# Interface mutations in a nanobody designed against a putative pre-16S rRNA nuclease

Target, a putative pre-16S rRNA nuclease from a Planctomycetota bacterium: MGKLLGLDHGDKRFGIALSDAGKVIATPRRVVEGVAALWDAIGALVEEEDIEAIVLGLPLNMDGSEGPRARKVIEFSRELEKRTGLQVYFWDERLSSFEAESALSEAGVHGHKRKSKVDMVAAQIILQGYLNDLNEEPPVTQG

Starting nanobody (VHH): QVQLVESGGGLVQPGRSLRLSCAASGYTVNGQFWAWYRQAPGKQRELVASILQPNQPNYADSVKGRFTISRDNGKNTVYLQMNSLKPEDTAVYYCNVNLGEYWGQGTQVTVSS

Computed backbone of the complex, before any changes:
């Protein structure tokens, strides 16, 4: 019974969040700058935390259509699967940075530390959205 | 190995309905970006509908209000309900996942009197 890793694929930085083993609560974990450092960080987390799958934010347009970076993120997900051996699931990241900014402002986080916290809170929001959908009460199965 | 199998196409009169299905194996339907495309003879393949989150589907303008994309996680299947069909909807319909990572074989829809 493993944890899920949430990943926010930014321009320069990658936000990381983890779930608990019960897959109910997402917690922000760290921010990593650069793809080489990301591979090292994910490798360490997979080993340390018993990660069973990855949830990757997908940058769709606000109307739900393909965004300009969505293809690159999907191609990146294949490299993730190859390197980790883990399945990658997608979740909508359209509002995750906006929601992360709002949460940090309400918590009074300002200044230089804010940018790195935005990325990992965005990853938390992505992962938590996936977990909430995963744990929704199933529909009636009569057909 | 991921496989996508479309079904539900056919010949129908204008104004009628069809429901296309895309049965997936090797992927869970939850957590993946699903889409229906179509290609009419002599035309380029075009996006018809897409879905990642169940409450935020996307539709081409030409099908809004008539077509509905949905998914059933229990049956591992993605659907396209096509109502009020018009002759210009005639095409081969393809499901795909993740912007063309995998494609189904296509199912023909023909709308003709």
């Amino acid at each position: 019974m493993g944890k899920l890793l949430g990943l926010d694929h930014g321009d320069k930085r990658f936000g990381i969040a983890l779930s608990d083993a019960g897959k109910v609560i997402a917690t922000p974990r760290r921010v990593v700058e650069g793809v080489a450092a990301l591979w090292d960080a994910i490798g360490a987390l997979v080993e340390e935390e018993d990660i069973e799958a990855i949830v990757l934010g997908l940058p769709l347009n606000m109307d739900g259509s393909e965004g300009p970076r969505a293809r690159k993120v999907i191609e990146f997900s294949r490299e993730l699967e190859k390197r980790t051996g883990l399945q990658v699931y997608f979740w909508d990241e359209r509002l995750s940075s906006f929601e992360a900014e709002s949460a940090l402002s309400e918590a009074g986080v300002h200044g230089h530390k804010r940018k790195s916290k935005v990325d990992m809170v965005a990853a938390q929001i992505i992962l938590q959205g996936y977990l909430n959908d995963l744990n929704e009460e199933p529909p009636v199965t009569q057909g | 190995q991921v496989q996508l199998v479309e079904s539900g196409g056919g010949l129908v009169q204008p104004g009628r309905s069809l429901r296309l299905s895309c049965a997936a194996s090797g992927y869970t339907v939850n957590g993946q970006f699903w889409a229906w495309y179509r290609q009419a003879p002599g035309k380029q393949r075009e996006l018809v509908a897409s879905i990642l989150q169940p409450n935020q589907p996307n539709y081409a303008d030409s099908v809004k209000g008539r077509f509905t994309i949905s998914r059933d996680n229990g049956k591992n299947t993605v659907y396209l309900q096509m109502n009020s069909l018009k002759p210009e909807d005639t095409a081969v319909y393809y499901c795909n996942v993740n912007l063309g990572e995998y494609w189904g074989q296509g199912t023909q829809v023909t709308v003709s009197s």

The site spanned the target's Leu58 and Tyr89–Asp92 strands, the loops bearing Leu60, Asp63–Glu66 and Arg94, and helical surfaces at Ala70–Arg78 and Tyr130–Leu134. Residues were numbered sequentially along each chain, without an antibody scheme. All structures and outcomes were computed, and none was measured.

Each mutant was made from the baseline, the best design up to that point. Mutations always refer to the binder.

## 1. Leu52Asp/Asn58Asp/Glu101Leu

Benchmarked against the baseline, the Leu52Asp/Asn58Asp/Glu101Leu mutant ranked far lower for predicted binding. It had no reliable pose. Binder Leu52 (CDR2) had nestled among target Leu58, Leu60 and Phe90–Asp92, Asn58 (CDR2) had rested on target Gly64 and Ser65, and Glu101 (CDR3) had paired with target Arg78. Burying a charge and removing a salt bridge were both plausible costs.

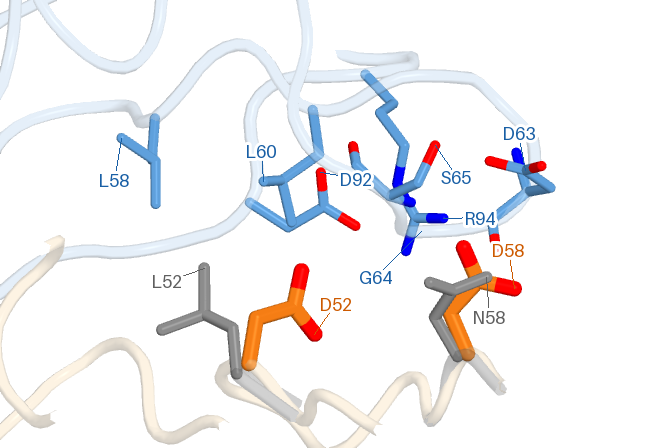
Leu52Asp and Asn58Asp laid onto the baseline pose near target Leu58, Leu60 and Gly64, with old side chains gray, new ones orange and target residues blue. Only one of the repeated predictions is pictured each time, with dashes for its possible hydrogen bonds; a bond that most other predictions lack is treated as absent in the text.

## 2. Leu52Pro

Mutant Leu52Pro, modelled against the target, showed a large loss in affinity. No dependable pose emerged. Proline probably could not fill the largely hydrophobic patch that leucine had covered, and may also have distorted CDR2.

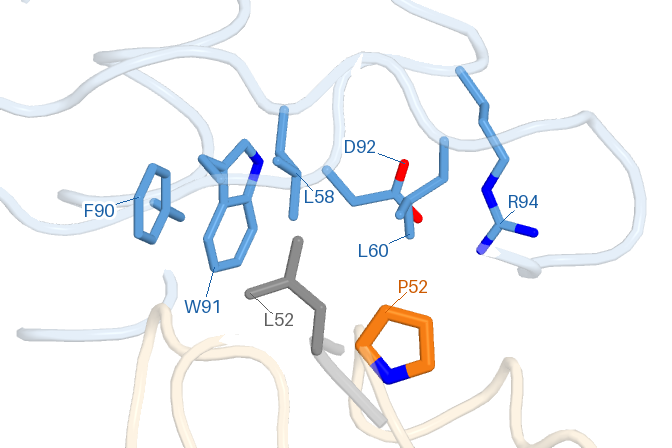
Leu52Pro near target Leu58, Leu60, Phe90 and Trp91.

## 3. Asn30Arg/Phe33Leu

Between Asn30Arg/Phe33Leu and the baseline, the predicted advantage in binding went to the mutant. In CDR1, Asn30 had only grazed the target, whereas Arg30 lay against target Tyr130 and Leu134, bonded to the Asp133 backbone and formed salt bridges with Asp133 and Glu137. Arginine's long stem and charged tip appeared to suit this mixed surface. Binder Leu33 kept phenylalanine's contact with target Leu58 but exchanged Leu60 for Glu66. The pair became the baseline.

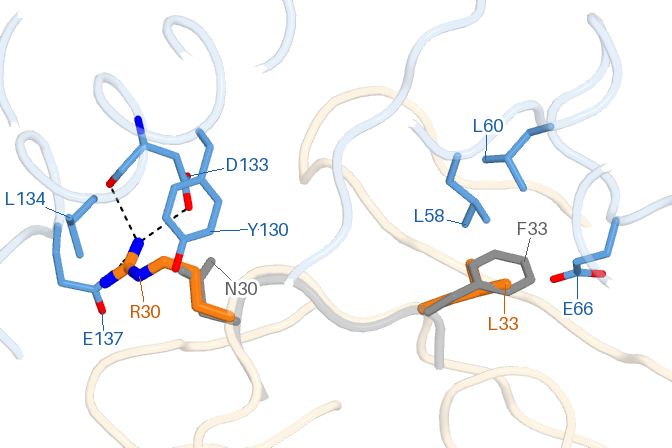
Asn30Arg and Phe33Leu with target Leu58, Leu60, Tyr130, Asp133 and Glu137.

## 4. Gln32Asn

The Gln32Asn mutant was predicted to bind more tightly than the baseline. Shortening this CDR1 side chain removed a hydrogen bond to the target Val88 backbone and left only a light touch on Phe90. Elsewhere, binder Leu33 reached target Leu60, Asn58 reached target Asp63, and the Leu99 backbone bonded to target Arg71, although Gln56 lost a bond to target Arg94. The benefit may have come from neighbouring loops settling differently. Asn32 was carried forward.

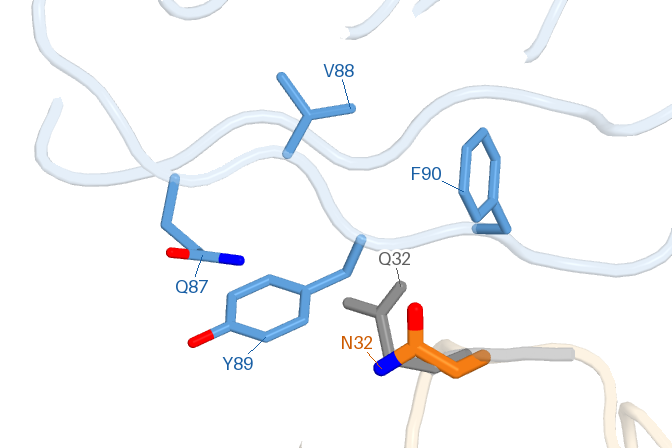
Gln32Asn beside target Val88, Tyr89 and Phe90.

## 5. Gln56Ser

Gln56Ser yielded a binder about equivalent to the baseline in predicted affinity. This CDR2 residue kept its backbone hydrogen bond to target Arg94, and serine added another bond to that residue without evident benefit. The baseline was unchanged.

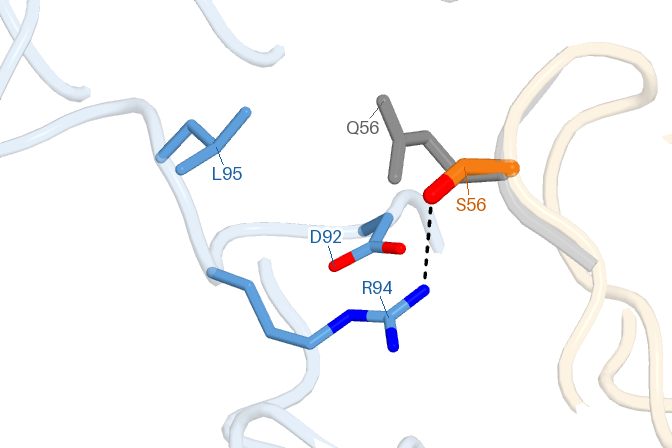
Gln56Ser near target Asp92, Arg94 and Leu95.

## 6. Gly31Lys/Pro54His

When Gly31Lys/Pro54His was evaluated, the result was a far looser predicted binder than the baseline. It could not be placed with confidence. Binder Gly31 (CDR1) had made a backbone-to-backbone hydrogen bond with target Phe90, a close approach that might leave little room for a side chain. Pro54 (CDR2) had only brushed target Trp91 and Asp133, but may have held its loop in shape.

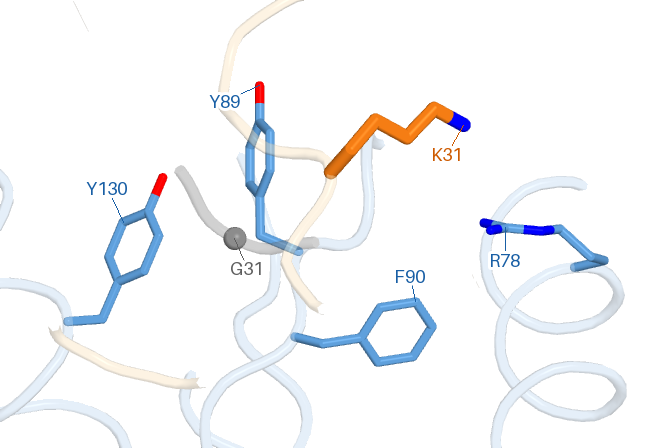
Gly31Lys laid onto the baseline pose near target Tyr89 and Phe90.

## 7. Asn55Arg/Gln56Ser/Asn58His

Compared with the baseline, Asn55Arg/Gln56Ser/Asn58His ranked higher for predicted binding. Within CDR2, position 55 had no stable target contact before or after, and Ser56 kept the backbone bond to target Arg94. Asn58 had touched target Asp63 and Gly64 and bonded to Arg94, while His58 bonded to the Asp63 backbone and lay on Gly64 and Ser65. Target Leu60 passed from binder Leu33 to Leu52. Histidine's flat, polar ring plausibly suited the exposed loop backbone, but its contribution was not isolated. All three mutations entered the baseline.

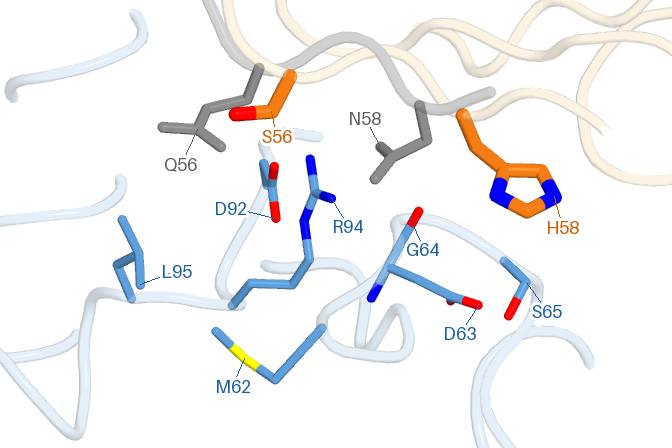
Asn58His and Gln56Ser with target Asp63, Gly64, Ser65 and Arg94.

## 8. Arg30Leu/Asn32Thr

Mutant Arg30Leu/Asn32Thr showed a large loss in computed affinity. Binder Leu30 kept arginine's packing and also reached target Trp91, but could not form the salt bridge to Asp133. Thr32 lost asparagine's faint contacts with target Tyr89 and Phe90, and the bond from Ser56 to target Arg94 disappeared. The missing charge was a likely, though unproven, cause.

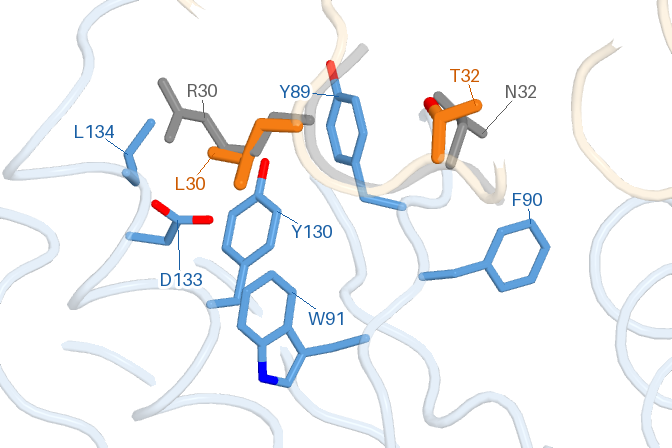
Arg30Leu and Asn32Thr with target Tyr89, Phe90, Tyr130 and Asp133.

## 9. Gln53Thr/Gly100Ser/Glu101Asp

Between Gln53Thr/Gly100Ser/Glu101Asp and the baseline, predicted binding favored the baseline. Binder Thr53 (CDR2) still touched target Trp91 but lost glutamine's packing and hydrogen bond with Asp92. In CDR3, Ser100 skimmed target Arg78, where glycine had made no steady contact, and Asp101 lost the salt bridge to it. The Asn98 backbone bonded to Arg78, but binder contacts with target Ala70, Ile74 and Arg94 were lost. The shorter side chains at 53 and 101 probably fell short of their partners.

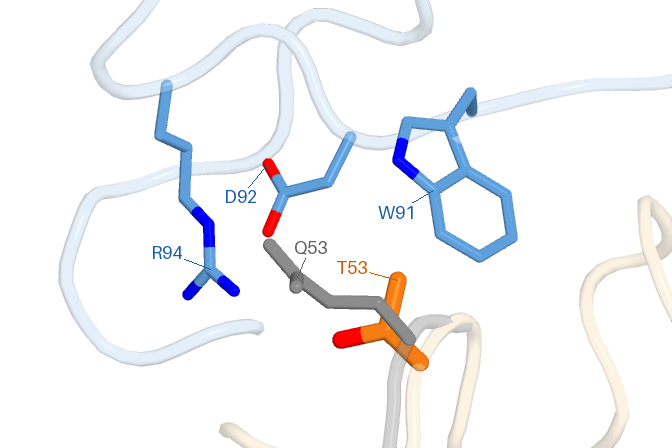
Gln53Thr near target Trp91 and Asp92.

## 10. Gly31Ser/Pro54Thr

The Gly31Ser/Pro54Thr mutant was predicted to bind far less tightly than the baseline. No trustworthy pose was found, even with small replacements. Either binder Gly31, bonded to target Phe90, or Pro54, beside target Trp91, may have been needed for backbone geometry.

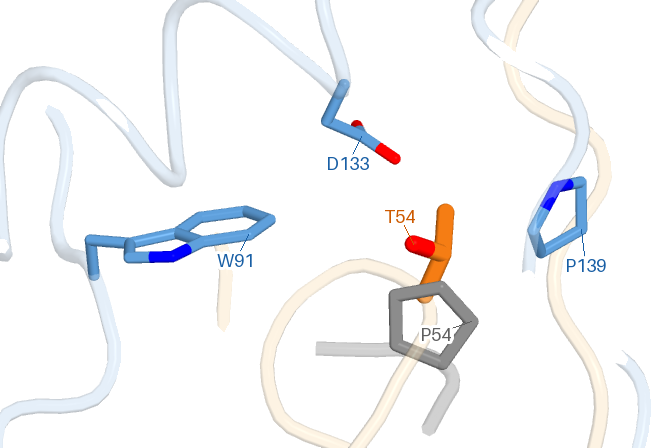
Pro54Thr laid onto the baseline pose near target Trp91 and Asp133.

## 11. Gly31Ser/Ser56Asn/Leu99Pro

Gly31Ser/Ser56Asn/Leu99Pro yielded a far looser binder in the predictions. Its placement was uncertain. All three original residues had made backbone hydrogen bonds, to target Phe90, Arg94 and Arg71, respectively. Binder Leu99 (CDR3) had also lain against target Glu66, Ala70, Arg71 and Ile74. Proline could have disrupted that packing and the local backbone, although Gly31 was again replaced too.

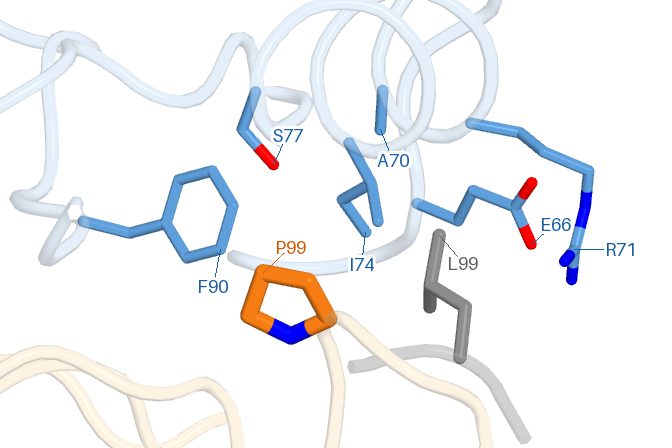
Leu99Pro laid onto the baseline pose near target Ala70, Arg71 and Ile74.

## 12. Thr28Asn/Leu52Ile

On evaluation, Thr28Asn/Leu52Ile was a far looser predicted binder than the baseline. Asn28 (CDR1) packed against and bonded to target Tyr89, which threonine had scarcely reached. Binder Ile52 lost target Leu60, Gln53 traded its side-chain contacts with target Asp92 for a backbone bond and a bond to Asp133, and framework Arg71 lost its salt bridge to target Asp133. Isoleucine's branching near the backbone may have displaced CDR2, though it was not tested alone.

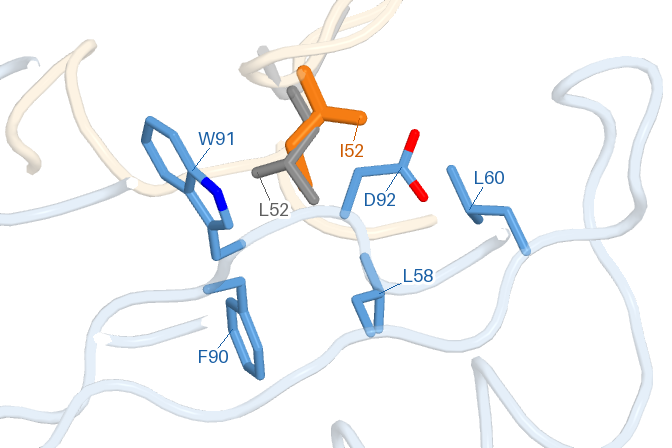
Leu52Ile among target Leu58, Leu60, Phe90 and Trp91.

## 13. Asn32Tyr

Benchmarked against the baseline, Asn32Tyr ranked far lower for predicted binding. Tyrosine bonded to target Gln87 and pressed on Tyr89 and Phe90, which asparagine had hardly touched, while binder Gln53 gained a bond to target Trp91. These added contacts did not explain the loss.

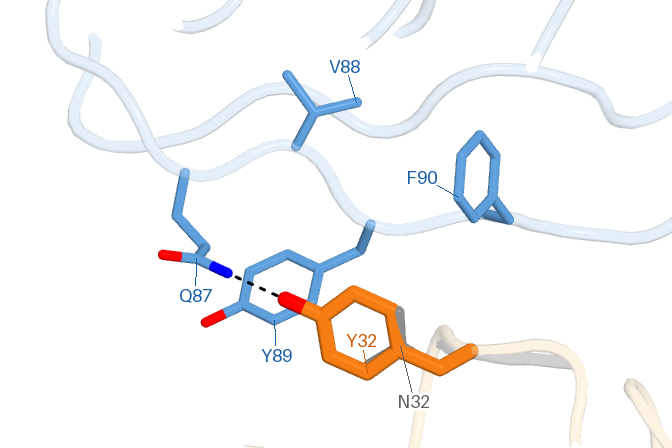
Asn32Tyr beside target Gln87, Tyr89 and Phe90.

## 14. Arg30Ile

Mutant Arg30Ile suffered a large loss in modelled affinity. Isoleucine retained only target Tyr130, giving up Leu134 and the salt bridge to Asp133. The pose shifted, rearranging CDR2 against target Asp92 and breaking the bond from Ser56 to target Arg94. Together with the Leu30 mutant, this suggested that hydrophobic packing could not replace arginine's charge and reach.

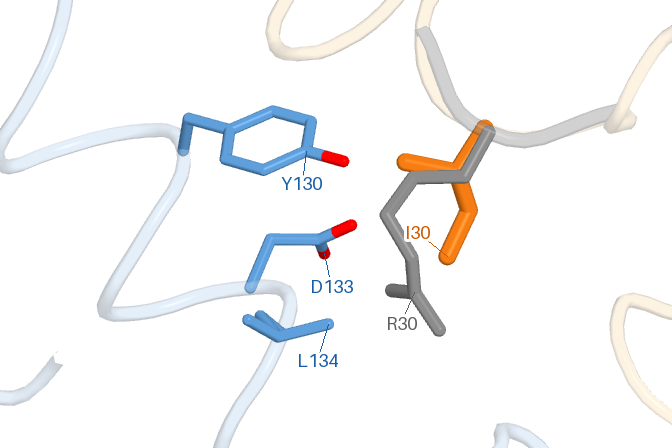
Arg30Ile near target Tyr130, Asp133 and Leu134.

## 15. Thr28Val/Ser56Tyr

Between Thr28Val/Ser56Tyr and the baseline, the predicted advantage in binding lay with the baseline. Binder Val28, like threonine, only grazed target Tyr89. Tyr56 kept the backbone bond to target Arg94 and added contact with Leu95, while target Leu60 passed from binder Leu52 to Leu33. These modest changes offered no clear explanation.

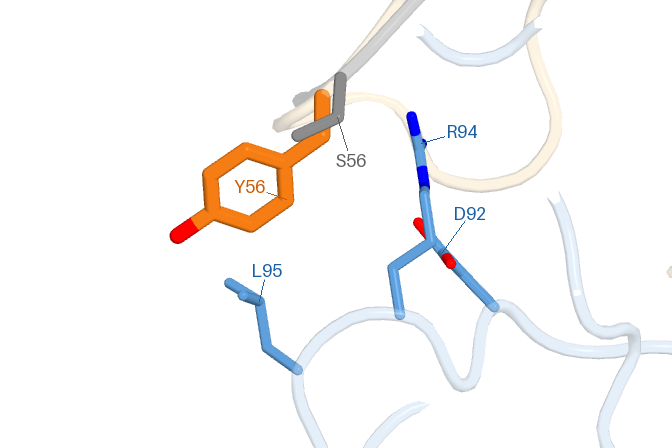
Ser56Tyr near target Arg94 and Leu95.

## 16. Leu33Phe

The Leu33Phe mutant was predicted to bind less tightly than the baseline. Restoring phenylalanine added target Leu60 to the contact with Leu58. However, binder Gln53 exchanged its side-chain contacts with target Asp92 for a backbone bond and a bond to Asp133, and Arg30 lost packing on target Asp133 while gaining a salt bridge to Glu137. The larger ring may have nudged both loops out of position.

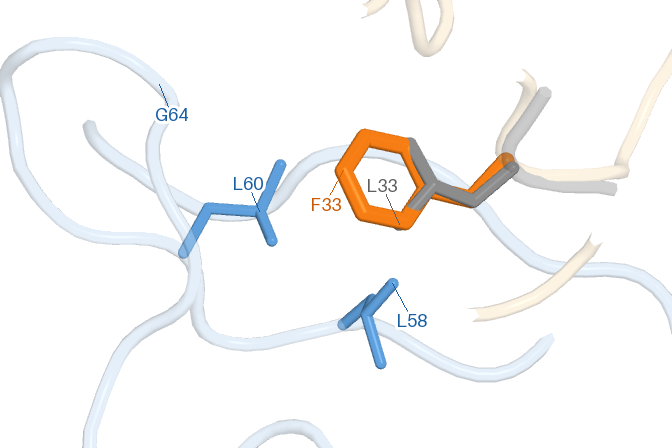
Leu33Phe near target Leu58, Leu60 and Gly64.

## Final design and the preferences of the target

Mutant 7 was the best design overall, carrying Asn30Arg/Gln32Asn/Phe33Leu/Asn55Arg/Gln56Ser/Asn58His. Its predicted binding was far better than that of the starting nanobody, and its interface was modelled with confidence.

Final sequence: QVQLVESGGGLVQPGRSLRLSCAASGYTVRGNLWAWYRQAPGKQRELVASILQPRSPHYADSVKGRFTISRDNGKNTVYLQMNSLKPEDTAVYYCNVNLGEYWGQGTQVTVSS

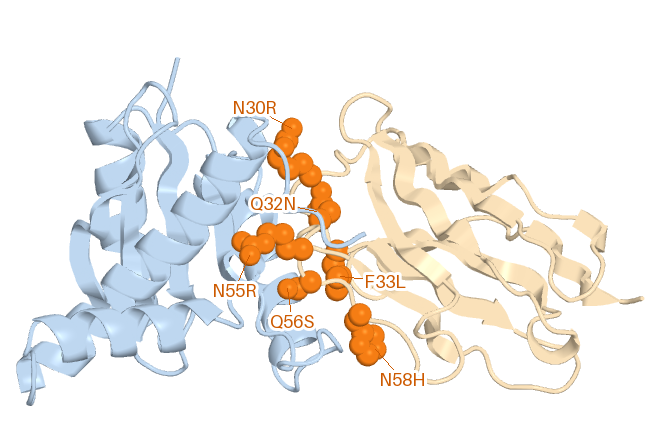
The final complex, with the target pale blue, the binder pale orange and side chains differing from the start shown as orange spheres.

The predictions favored a hydrophobic centre with polar edges. At the centre, binder Leu52 covered target Leu58, Leu60 and Phe90–Asp92, Leu33 outperformed phenylalanine on target Leu58, and Asn98 and Leu99 lay against the helix bearing target Ile74. Around it, they favored long side chains with complementary tips: Arg30 and framework Arg71 for target Asp133, Gln53 for target Asp92, and Glu101 for target Arg78. Binder His58 accompanied a gain at the target's Asp63 loop, and position 56 accepted glutamine or serine. Support for Gly31, Gln53, Pro54, His58, Leu99 and Glu101 came only from contacts and combined mutations.

The predictions disfavored aliphatic replacements for Arg30, proline at 52, and side chains larger than asparagine at 32. Every mutant that replaced Leu52 or Gly31 fared far worse, and extra contacts alone were a poor guide to predicted affinity.